The target was the glutamate-rich protein GrpB from Bacilli.

Target sequence: MTRKITVVPPQKSWAKQYEQEKIRLKEIFTRQIIDIHHIGSTAIKNCQSKPVIDILLVVKEIQSVDMHNQEMQKNGYECLGENGISGRRFFSKGGDNRSHHLHVFQEGNPEIHRHLLFRNFMNSHLEEAIAYSQLKVELANKFAYDAESYSVGKDEFIKNIDQKAQKWYDKIR

Starting binder sequence: MPSEEEQLREAIRELEDGLDKMPPERREEVREALREARPILEAFEGGRREFTPEEEAVLERLERFREIMARLFSPE

In silico complex, binder last:
């Protein structure tokens, strides 16, 4: 059964949903957490997105995350391993009605910087956030039942933003 | 750093476990690639280090499917 791609305007409740889940995640992972962040499109002002809260969790050692899989399952998460990105642990909450995605990386993994920088850049550059929002609305209308084409359609924009964000970071640090 | 054998074994496991998360139109392609990849993994576990162009094409398809999986769940 193919799910319809729907993007919605930014919701004020998303920050609260992140904060509530952060509390639960801290209880599960306890001393292994180095840092935890709200990432992805729901963490960007002025950008429409699918209403799934993406959370980035930084841990000391990625292999230790696997010992928490049973506790994650008790909290409604599906444990999906790397799910296509080496060095990640990926968890999805809510089943067919997805509410949260958790992305766990070991400290020092370059994906951490990339995700945080994408978020920070977009929150500092209104025109880019609006352009990305418009692109996603267009892709959702064009590829309403084609998740792969929707995702592919974003690739060039995301890569360009990653490059711009890195140059921006190099200037301000 | 994980060996090439370990990387292939994990890629197969991930795609098998995530098959129902792939777009429906992709699932038979993934099943076929997994079916072809098993003998390649067995040969790798047995010490063979050189693969035919056809076997390399199977390995490349597995990587493309992993990229699709990663893209579908991108936070951005």
């Amino acid at each position: 059964m193919t799910r319809k791609i729907t993007v919605v305007p930014p919701q004020k409740s998303w920050a609260k949903q992140y904060e509530q889940e952060k509390i639960r995640l801290k209880e599960i992972f306890t001393r292994q957490i180095i840092d935890i962040h709200h990432i992805g499109s729901t963490a960007i002002k002025n950008c429409q997105s699918k209403p799934v809260i993406d959370i980035l969790l930084v841990v000391k050692e990625i292999q230790s995350v696997d010992m928490h899989n049973q506790e994650m399952q008790k909290n409604g998460y599906e444990c999906l391993g790397e799910n296509g990105i080496s060095g990640r642990r990926f968890f999805s909450k809510g089943g067919d009605n997805r509410s949260h995605h958790l992305h766990v990386f070991q400290e020092g993994n370059p994906e951490i910087h990339r995700h945080l920088l994408f978020r920070n850049f977009m929150n500092s550059h209104l025109e880019e956030a609006i352009a990305y929002s418009q692109l996603k609305v267009e892709l959702a209308n064009k590829f309403a039942y084609d998740a792969e084409s929707y995702s592919v359609g974003k690739d060039e924009f995301i890569k360009n933003i990653d490059q711009k964000a890195q140059k921006w970071y190099d200037k301000i640090r | 750093m994980p060996s090439e054998e370990e990387q292939l074994r994990e890629a197969i496991r991930e795609l098998e476990d995530g098959l129902d998360k792939m777009p429906p139109e992709r699932r038979e392609e993934v099943r076929e690639a997994l079916r072809e990849a098993r003998p390649i993994l067995e040969a790798f576990e047995g010490g063979r280090r050189e693969f035919t162009p056809e076997e390399e094409a199977v390995l490349e398809r597995l990587e493309r499917f992993r990229e699709i999986m990663a893209r579908l769940f991108s936070p951005e």

All structures and binding effects described here were predicted by computation rather than measured.

## Trial 1: Positions 14 and 26

The starting binder, the first parent, received isoleucine in place of Glu14 and alanine in place of Arg26. In helix 1, Glu14 had hydrogen-bonded to the backbone of target Glu82 and Gly84; in helix 2, Arg26 had formed a salt bridge with target Glu148.

Carrying these mutations, the binder was impaired in predicted binding relative to the parent. Ile14 packed against the target's Glu82 loop, Ala26 made no lasting contact, and other salt bridges rearranged. Packing probably could not replace the lost polar interactions.

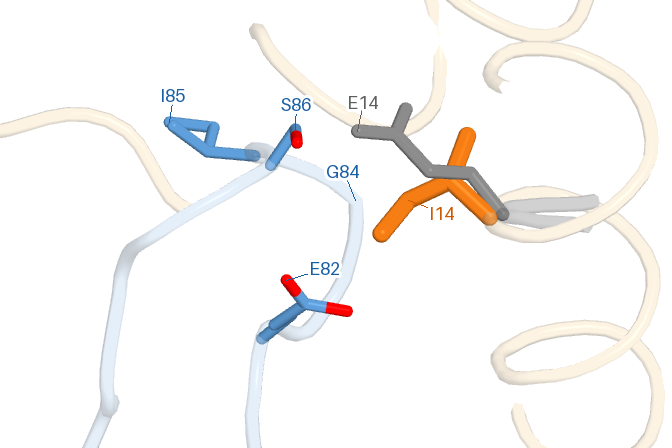
Isoleucine (new side chain, orange) in place of Glu14 (old, gray, superimposed) is shown beside target Glu82, Gly84 and Ser86 (blue). The close-ups each come from a single predicted structure, whose polar contacts are dashed; the text goes by what most predictions agree on, which may be fewer bonds.

## Trial 2: Positions 21 and 76

Serine was put in place of Lys21, which had paired with target Glu78, and glutamine in place of the terminal Glu76, which had paired with target Arg114.

The predicted affinity trailed the parent's. Ser21 only grazed target Asn83, while Gln76 kept a hydrogen bond to target His115. Both salt bridges vanished, apparently without enough compensation.

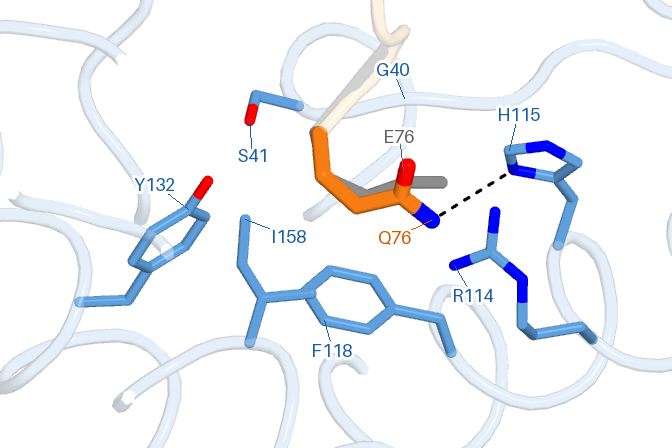
Glutamine in place of Glu76 is shown with target Arg114, His115 and Phe118.

## Trial 3: Positions 71 and 75

Leucine was put in place of both Arg71 and Pro75. In helix 3, Arg71 had paired with target Asp155; in the tail, Pro75 had nestled against target Ile39, Asp54, His103 and His115.

In this variant, interaction was predicted to be strongly disfavoured relative to the parent. No reliable complex emerged, so losing charge or proline's rigidity remained only possible explanations.

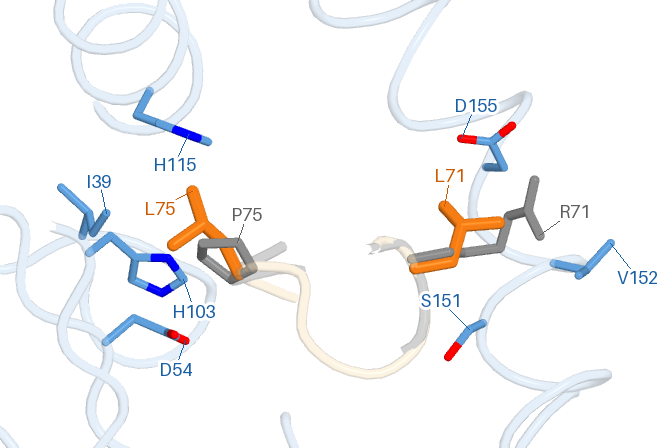
Leucines in place of Arg71 and Pro75 are shown with target Asp155, Ile39 and His103.

## Trial 4: Positions 21, 66, 75 and 76

This trial put phenylalanine in place of Lys21, glutamine in place of Arg66, lysine in place of Pro75 and serine in place of Glu76. The proline had supplied packing, and the others salt bridges to target Glu78, Glu82 and Arg114, respectively.

The binder's computed binding was severely impaired against the parent's. It could not be placed confidently, perhaps because so many attachments changed together.

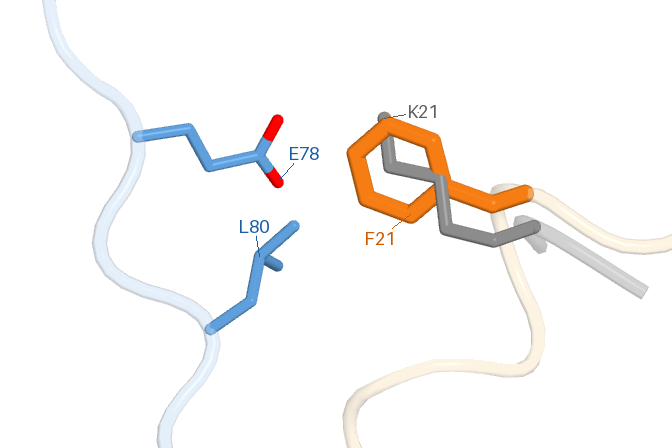
Phenylalanine in place of Lys21 is overlaid on the parent's pose near target Glu78 and Leu80.

## Trial 5: Positions 26 and 76

Tyrosine in place of Arg26 and glutamine in place of Glu76 replaced the partners of target Glu148 and Arg114.

The expected affinity fell far below the parent's, and the binding geometry was uncertain. Gln76 had accompanied a smaller decline in trial 2, which cast suspicion on Tyr26 without isolating it.

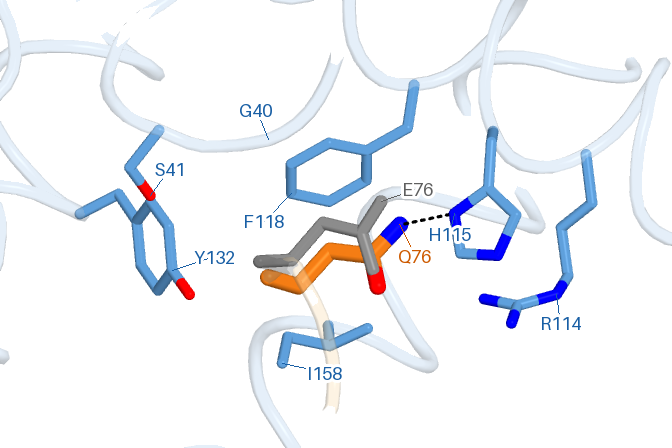
Glutamine in place of Glu76 appears with target Arg114, His115 and Tyr132.

## Trial 6: Positions 25, 66, 68 and 71

The mutations were isoleucine in place of Glu25, proline in place of Arg66, threonine in place of Ile68 and glutamine in place of Arg71. The originals had lain beside target Asp146, Glu82, Glu148 and Asp155, respectively.

Modelled interaction was strongly disfavoured compared with the parent, with no dependable pose. Proline, lacking a backbone amide hydrogen, may have distorted helix 3, compounding the loss of both arginines.

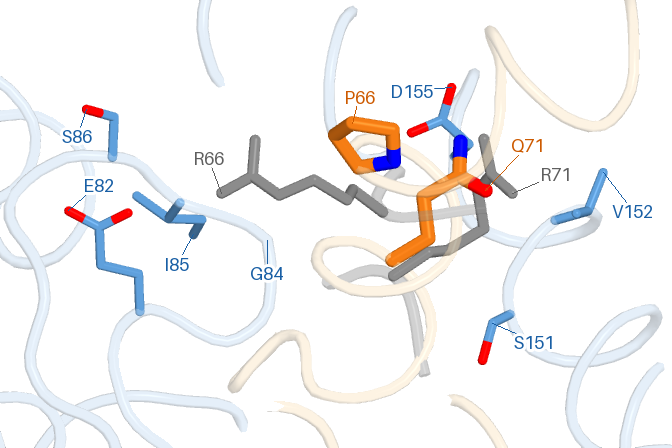
Proline in place of Arg66 and glutamine in place of Arg71 appear with target Glu82 and Asp155.

## Trial 7: Positions 73 and 76

Isoleucine went in place of Phe73, which had touched target Phe90 and His101, and phenylalanine in place of Glu76, which had contacted target Arg114, His115, Phe118 and Ile158.

Carrying both, the binder improved on the parent in predicted binding and became the new parent. Ile73 kept the same neighbours, while Phe76 packed against those listed for the glutamate. An aromatic ring plausibly suited this partly hydrophobic pocket, although neither mutation was tested alone.

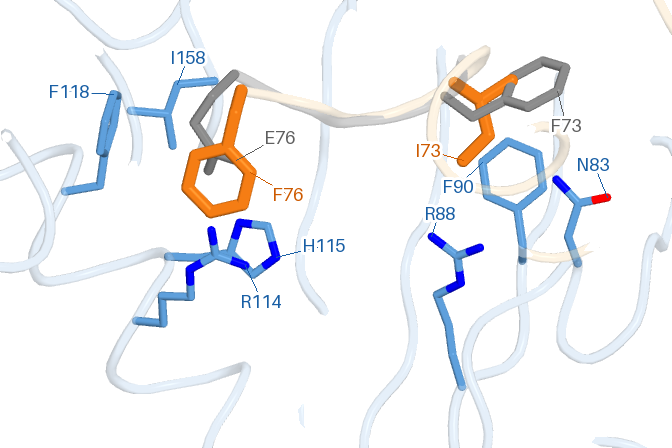
Isoleucine in place of Phe73 and phenylalanine in place of Glu76 appear with target Phe90 and Phe118.

## Trial 8: Positions 24, 68, 73 and 76

This trial put glutamine in place of Pro24, histidine in place of Ile68, asparagine in place of Ile73 and tyrosine in place of Phe76. Pro24 had brushed target Thr2; the others had rested against target Glu148, Phe90 and the Phe118 pocket, respectively.

The computed affinity trailed the parent's by far. Gln24 made no steady contact, His68 still touched target Glu148, and Asn73 and Tyr76 hydrogen-bonded to target Asn83 and His115, respectively. Those bonds may not have repaid the cost of stripping water from polar groups.

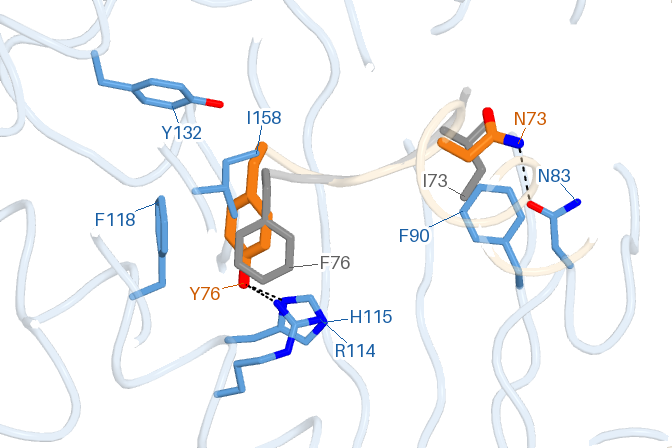
Asparagine in place of Ile73 and tyrosine in place of Phe76 appear with target Asn83, Phe90 and His115.

## Trial 9: Positions 14 and 73

Aspartate went in place of Glu14, which had hydrogen-bonded to the target's Glu82 loop, and phenylalanine returned in place of Ile73, which had touched target Phe90 and His101.

Predicted interaction was favoured over the parent's, and both mutations were carried forward. Asp14 hydrogen-bonded to the backbone of target Asn83 and Gly84 and packed against the loop, while Phe73 met target Phe90. The shorter acid, the restored ring or both may have fitted more snugly.

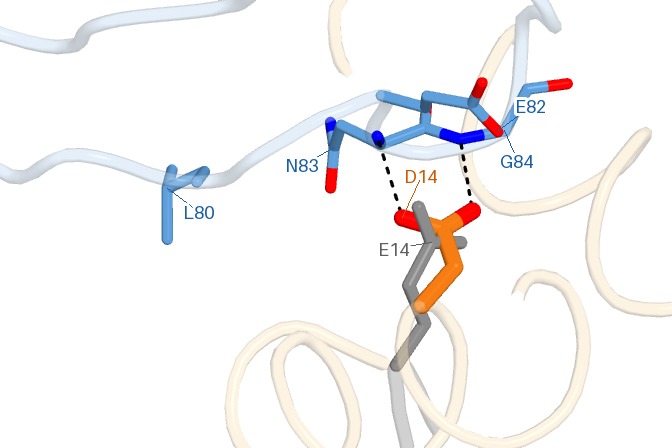
Aspartate in place of Glu14 is shown with target Glu82, Asn83 and Gly84.

## Trial 10: Positions 14, 66, 69 and 70

The binder received threonine in place of Asp14, histidine in place of Arg66, leucine in place of Met69 and glycine in place of Ala70. All had contacted the target loop spanning Glu82 to Ser86.

With these mutations, it was impaired in modelled binding relative to the parent. Thr14 and Leu69 touched target Asn83, His66 touched target Gly84, and Gly70 scarcely reached the loop. Losing the hydrogen bonds and salt bridge there probably contributed.

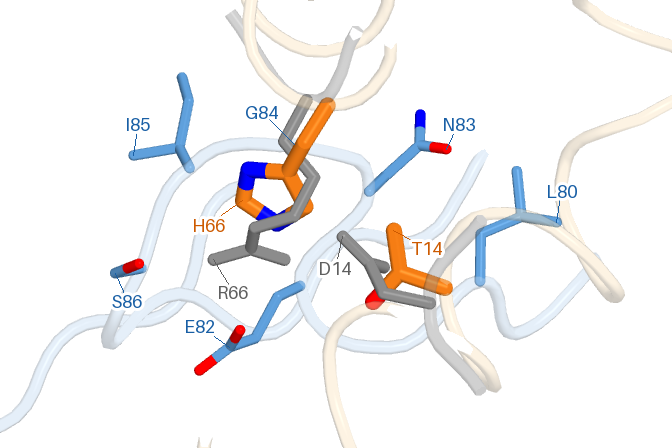
Threonine in place of Asp14 and histidine in place of Arg66 appear with target Glu82 through Ser86.

## Trial 11: Positions 21 and 71

Isoleucine in place of Lys21 and methionine in place of Arg71 replaced the partners of target Glu78 and Asp155.

The predicted affinity fell short of the parent's. Ile21 reached target Leu80, and Met71 preserved packing against target Ser151 and Val152. Neither engaged the acids, suggesting that these nonpolar contacts alone were insufficient.

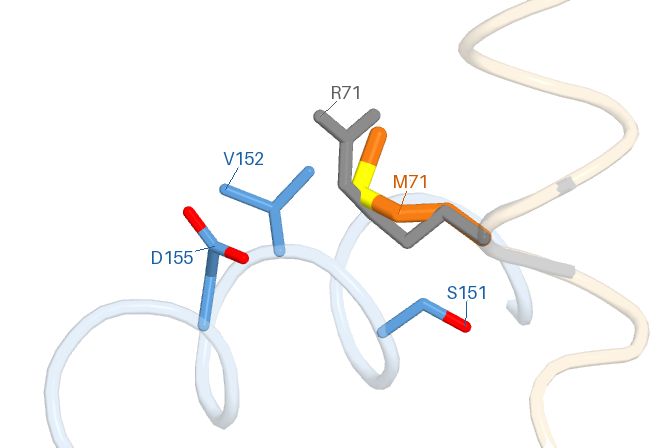
Methionine in place of Arg71 is shown with target Ser151, Val152 and Asp155.

## Trial 12: Positions 26 and 66

Serine went in place of Arg26 and glutamine in place of Arg66. The arginines had formed salt bridges with target Glu148 and Glu82.

Interaction was computed to be strongly disfavoured relative to the parent. Ser26 had no stable partner, and Gln66 only skimmed target Gly84. Positive charge facing one or both acids therefore seemed important.

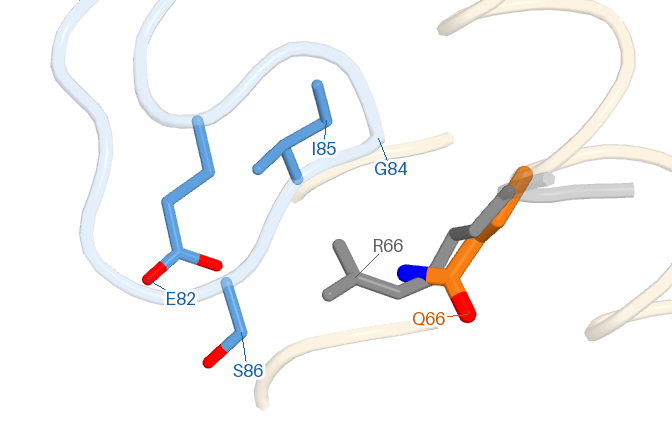
Glutamine in place of Arg66 is shown with target Glu82, Gly84 and Ser86.

## Trial 13: Positions 66, 72, 73 and 75

The mutations were glutamine in place of Arg66, phenylalanine in place of Leu72, leucine in place of Phe73 and arginine in place of Pro75. The originals' target contacts had included Glu82, Ala147, Phe90 and His103, respectively.

The binder was greatly impaired in predicted binding against the parent. No trustworthy pose was available to explain this, though every variant replacing Pro75 had behaved likewise.

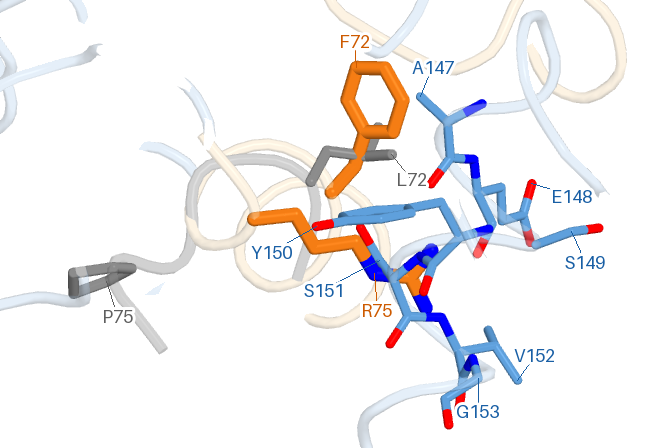
Arginine in place of Pro75 and phenylalanine in place of Leu72 are overlaid on the parent's pose, with target Ala147 through Gly153.

## Trial 14: Positions 14 and 73

Glutamine went in place of Asp14, which had hydrogen-bonded to target Asn83 and Gly84, and histidine in place of Phe73, which had leaned on target Phe90.

The expected affinity lay far below the parent's. Gln14 hydrogen-bonded to target Glu82 and Gly84, and His73 to target Asn83, but binder Arg66 lost its salt bridge. That loss, or polarity beside target Phe90 as in trial 8, may have been responsible.

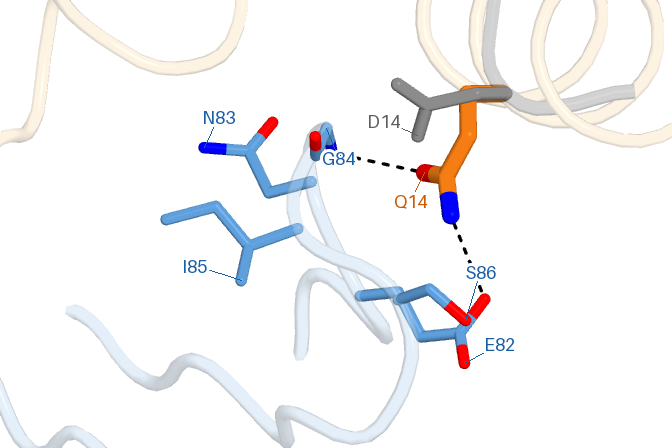
Glutamine in place of Asp14 appears with the parent superimposed, beside target Glu82 and Gly84.

## Trial 15: Positions 4, 7, 17 and 21

Helix 1 received aspartate in place of Glu4, leucine in place of Gln7, isoleucine in place of Asp17 and histidine in place of Lys21. Only Lys21 had made steady contact, with target Glu78.

Predicted interaction was favoured over the parent's, and the mutations were kept. Ile17 and His21 packed against target Leu80, His21 hydrogen-bonded to target Glu78, and Asp4 and Leu7 made no lasting contact. Covering the leucine while still engaging the acid plausibly helped, though no mutation was isolated.

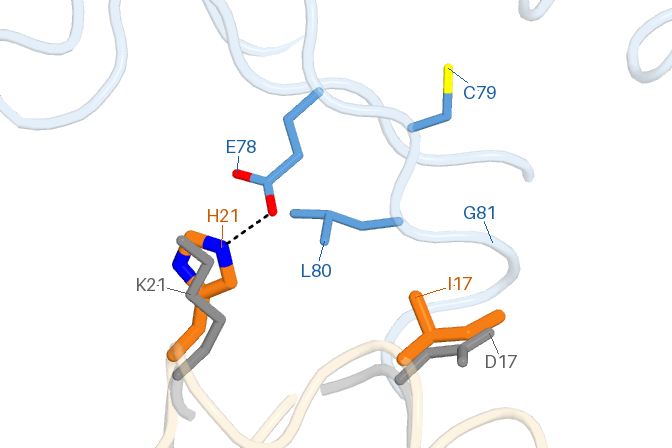
Isoleucine in place of Asp17 and histidine in place of Lys21 appear with target Glu78 and Leu80.

## What the predictions favoured

The best design came from trial 15 and far surpassed the start in predicted binding, carrying Asp4, Leu7, Asp14, Ile17, His21 and Phe76.

Final binder sequence: MPSDEELLREAIRDLEIGLDHMPPERREEVREALREARPILEAFEGGRREFTPEEEAVLERLERFREIMARLFSPF

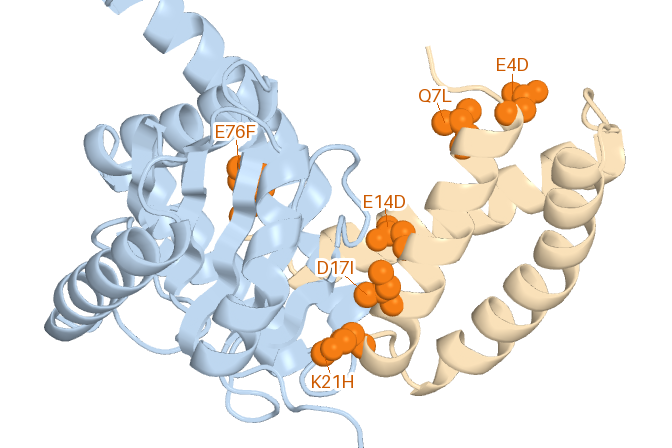
The final complex shows the target in pale blue, the binder in pale orange and the changed side chains as orange spheres.

The predictions favoured arginines at binder positions 26, 66 and 71, facing target Glu148, Glu82 and Asp155, and a short hydrogen-bond acceptor, aspartate, at 14 against the target's loop backbone. They favoured hydrophobic side chains at 17 beside target Leu80, at 73 beside target Phe90 and at 76 in the target's Phe118 pocket, along with proline at 75 and a residue at 21 able to engage target Glu78.

Changes to avoid appeared to be removing those arginines or Pro75, putting proline within helix 3, and making position 73 polar, even when it gained a hydrogen bond. Because mutations always came in groups, each of these preferences remained an inference.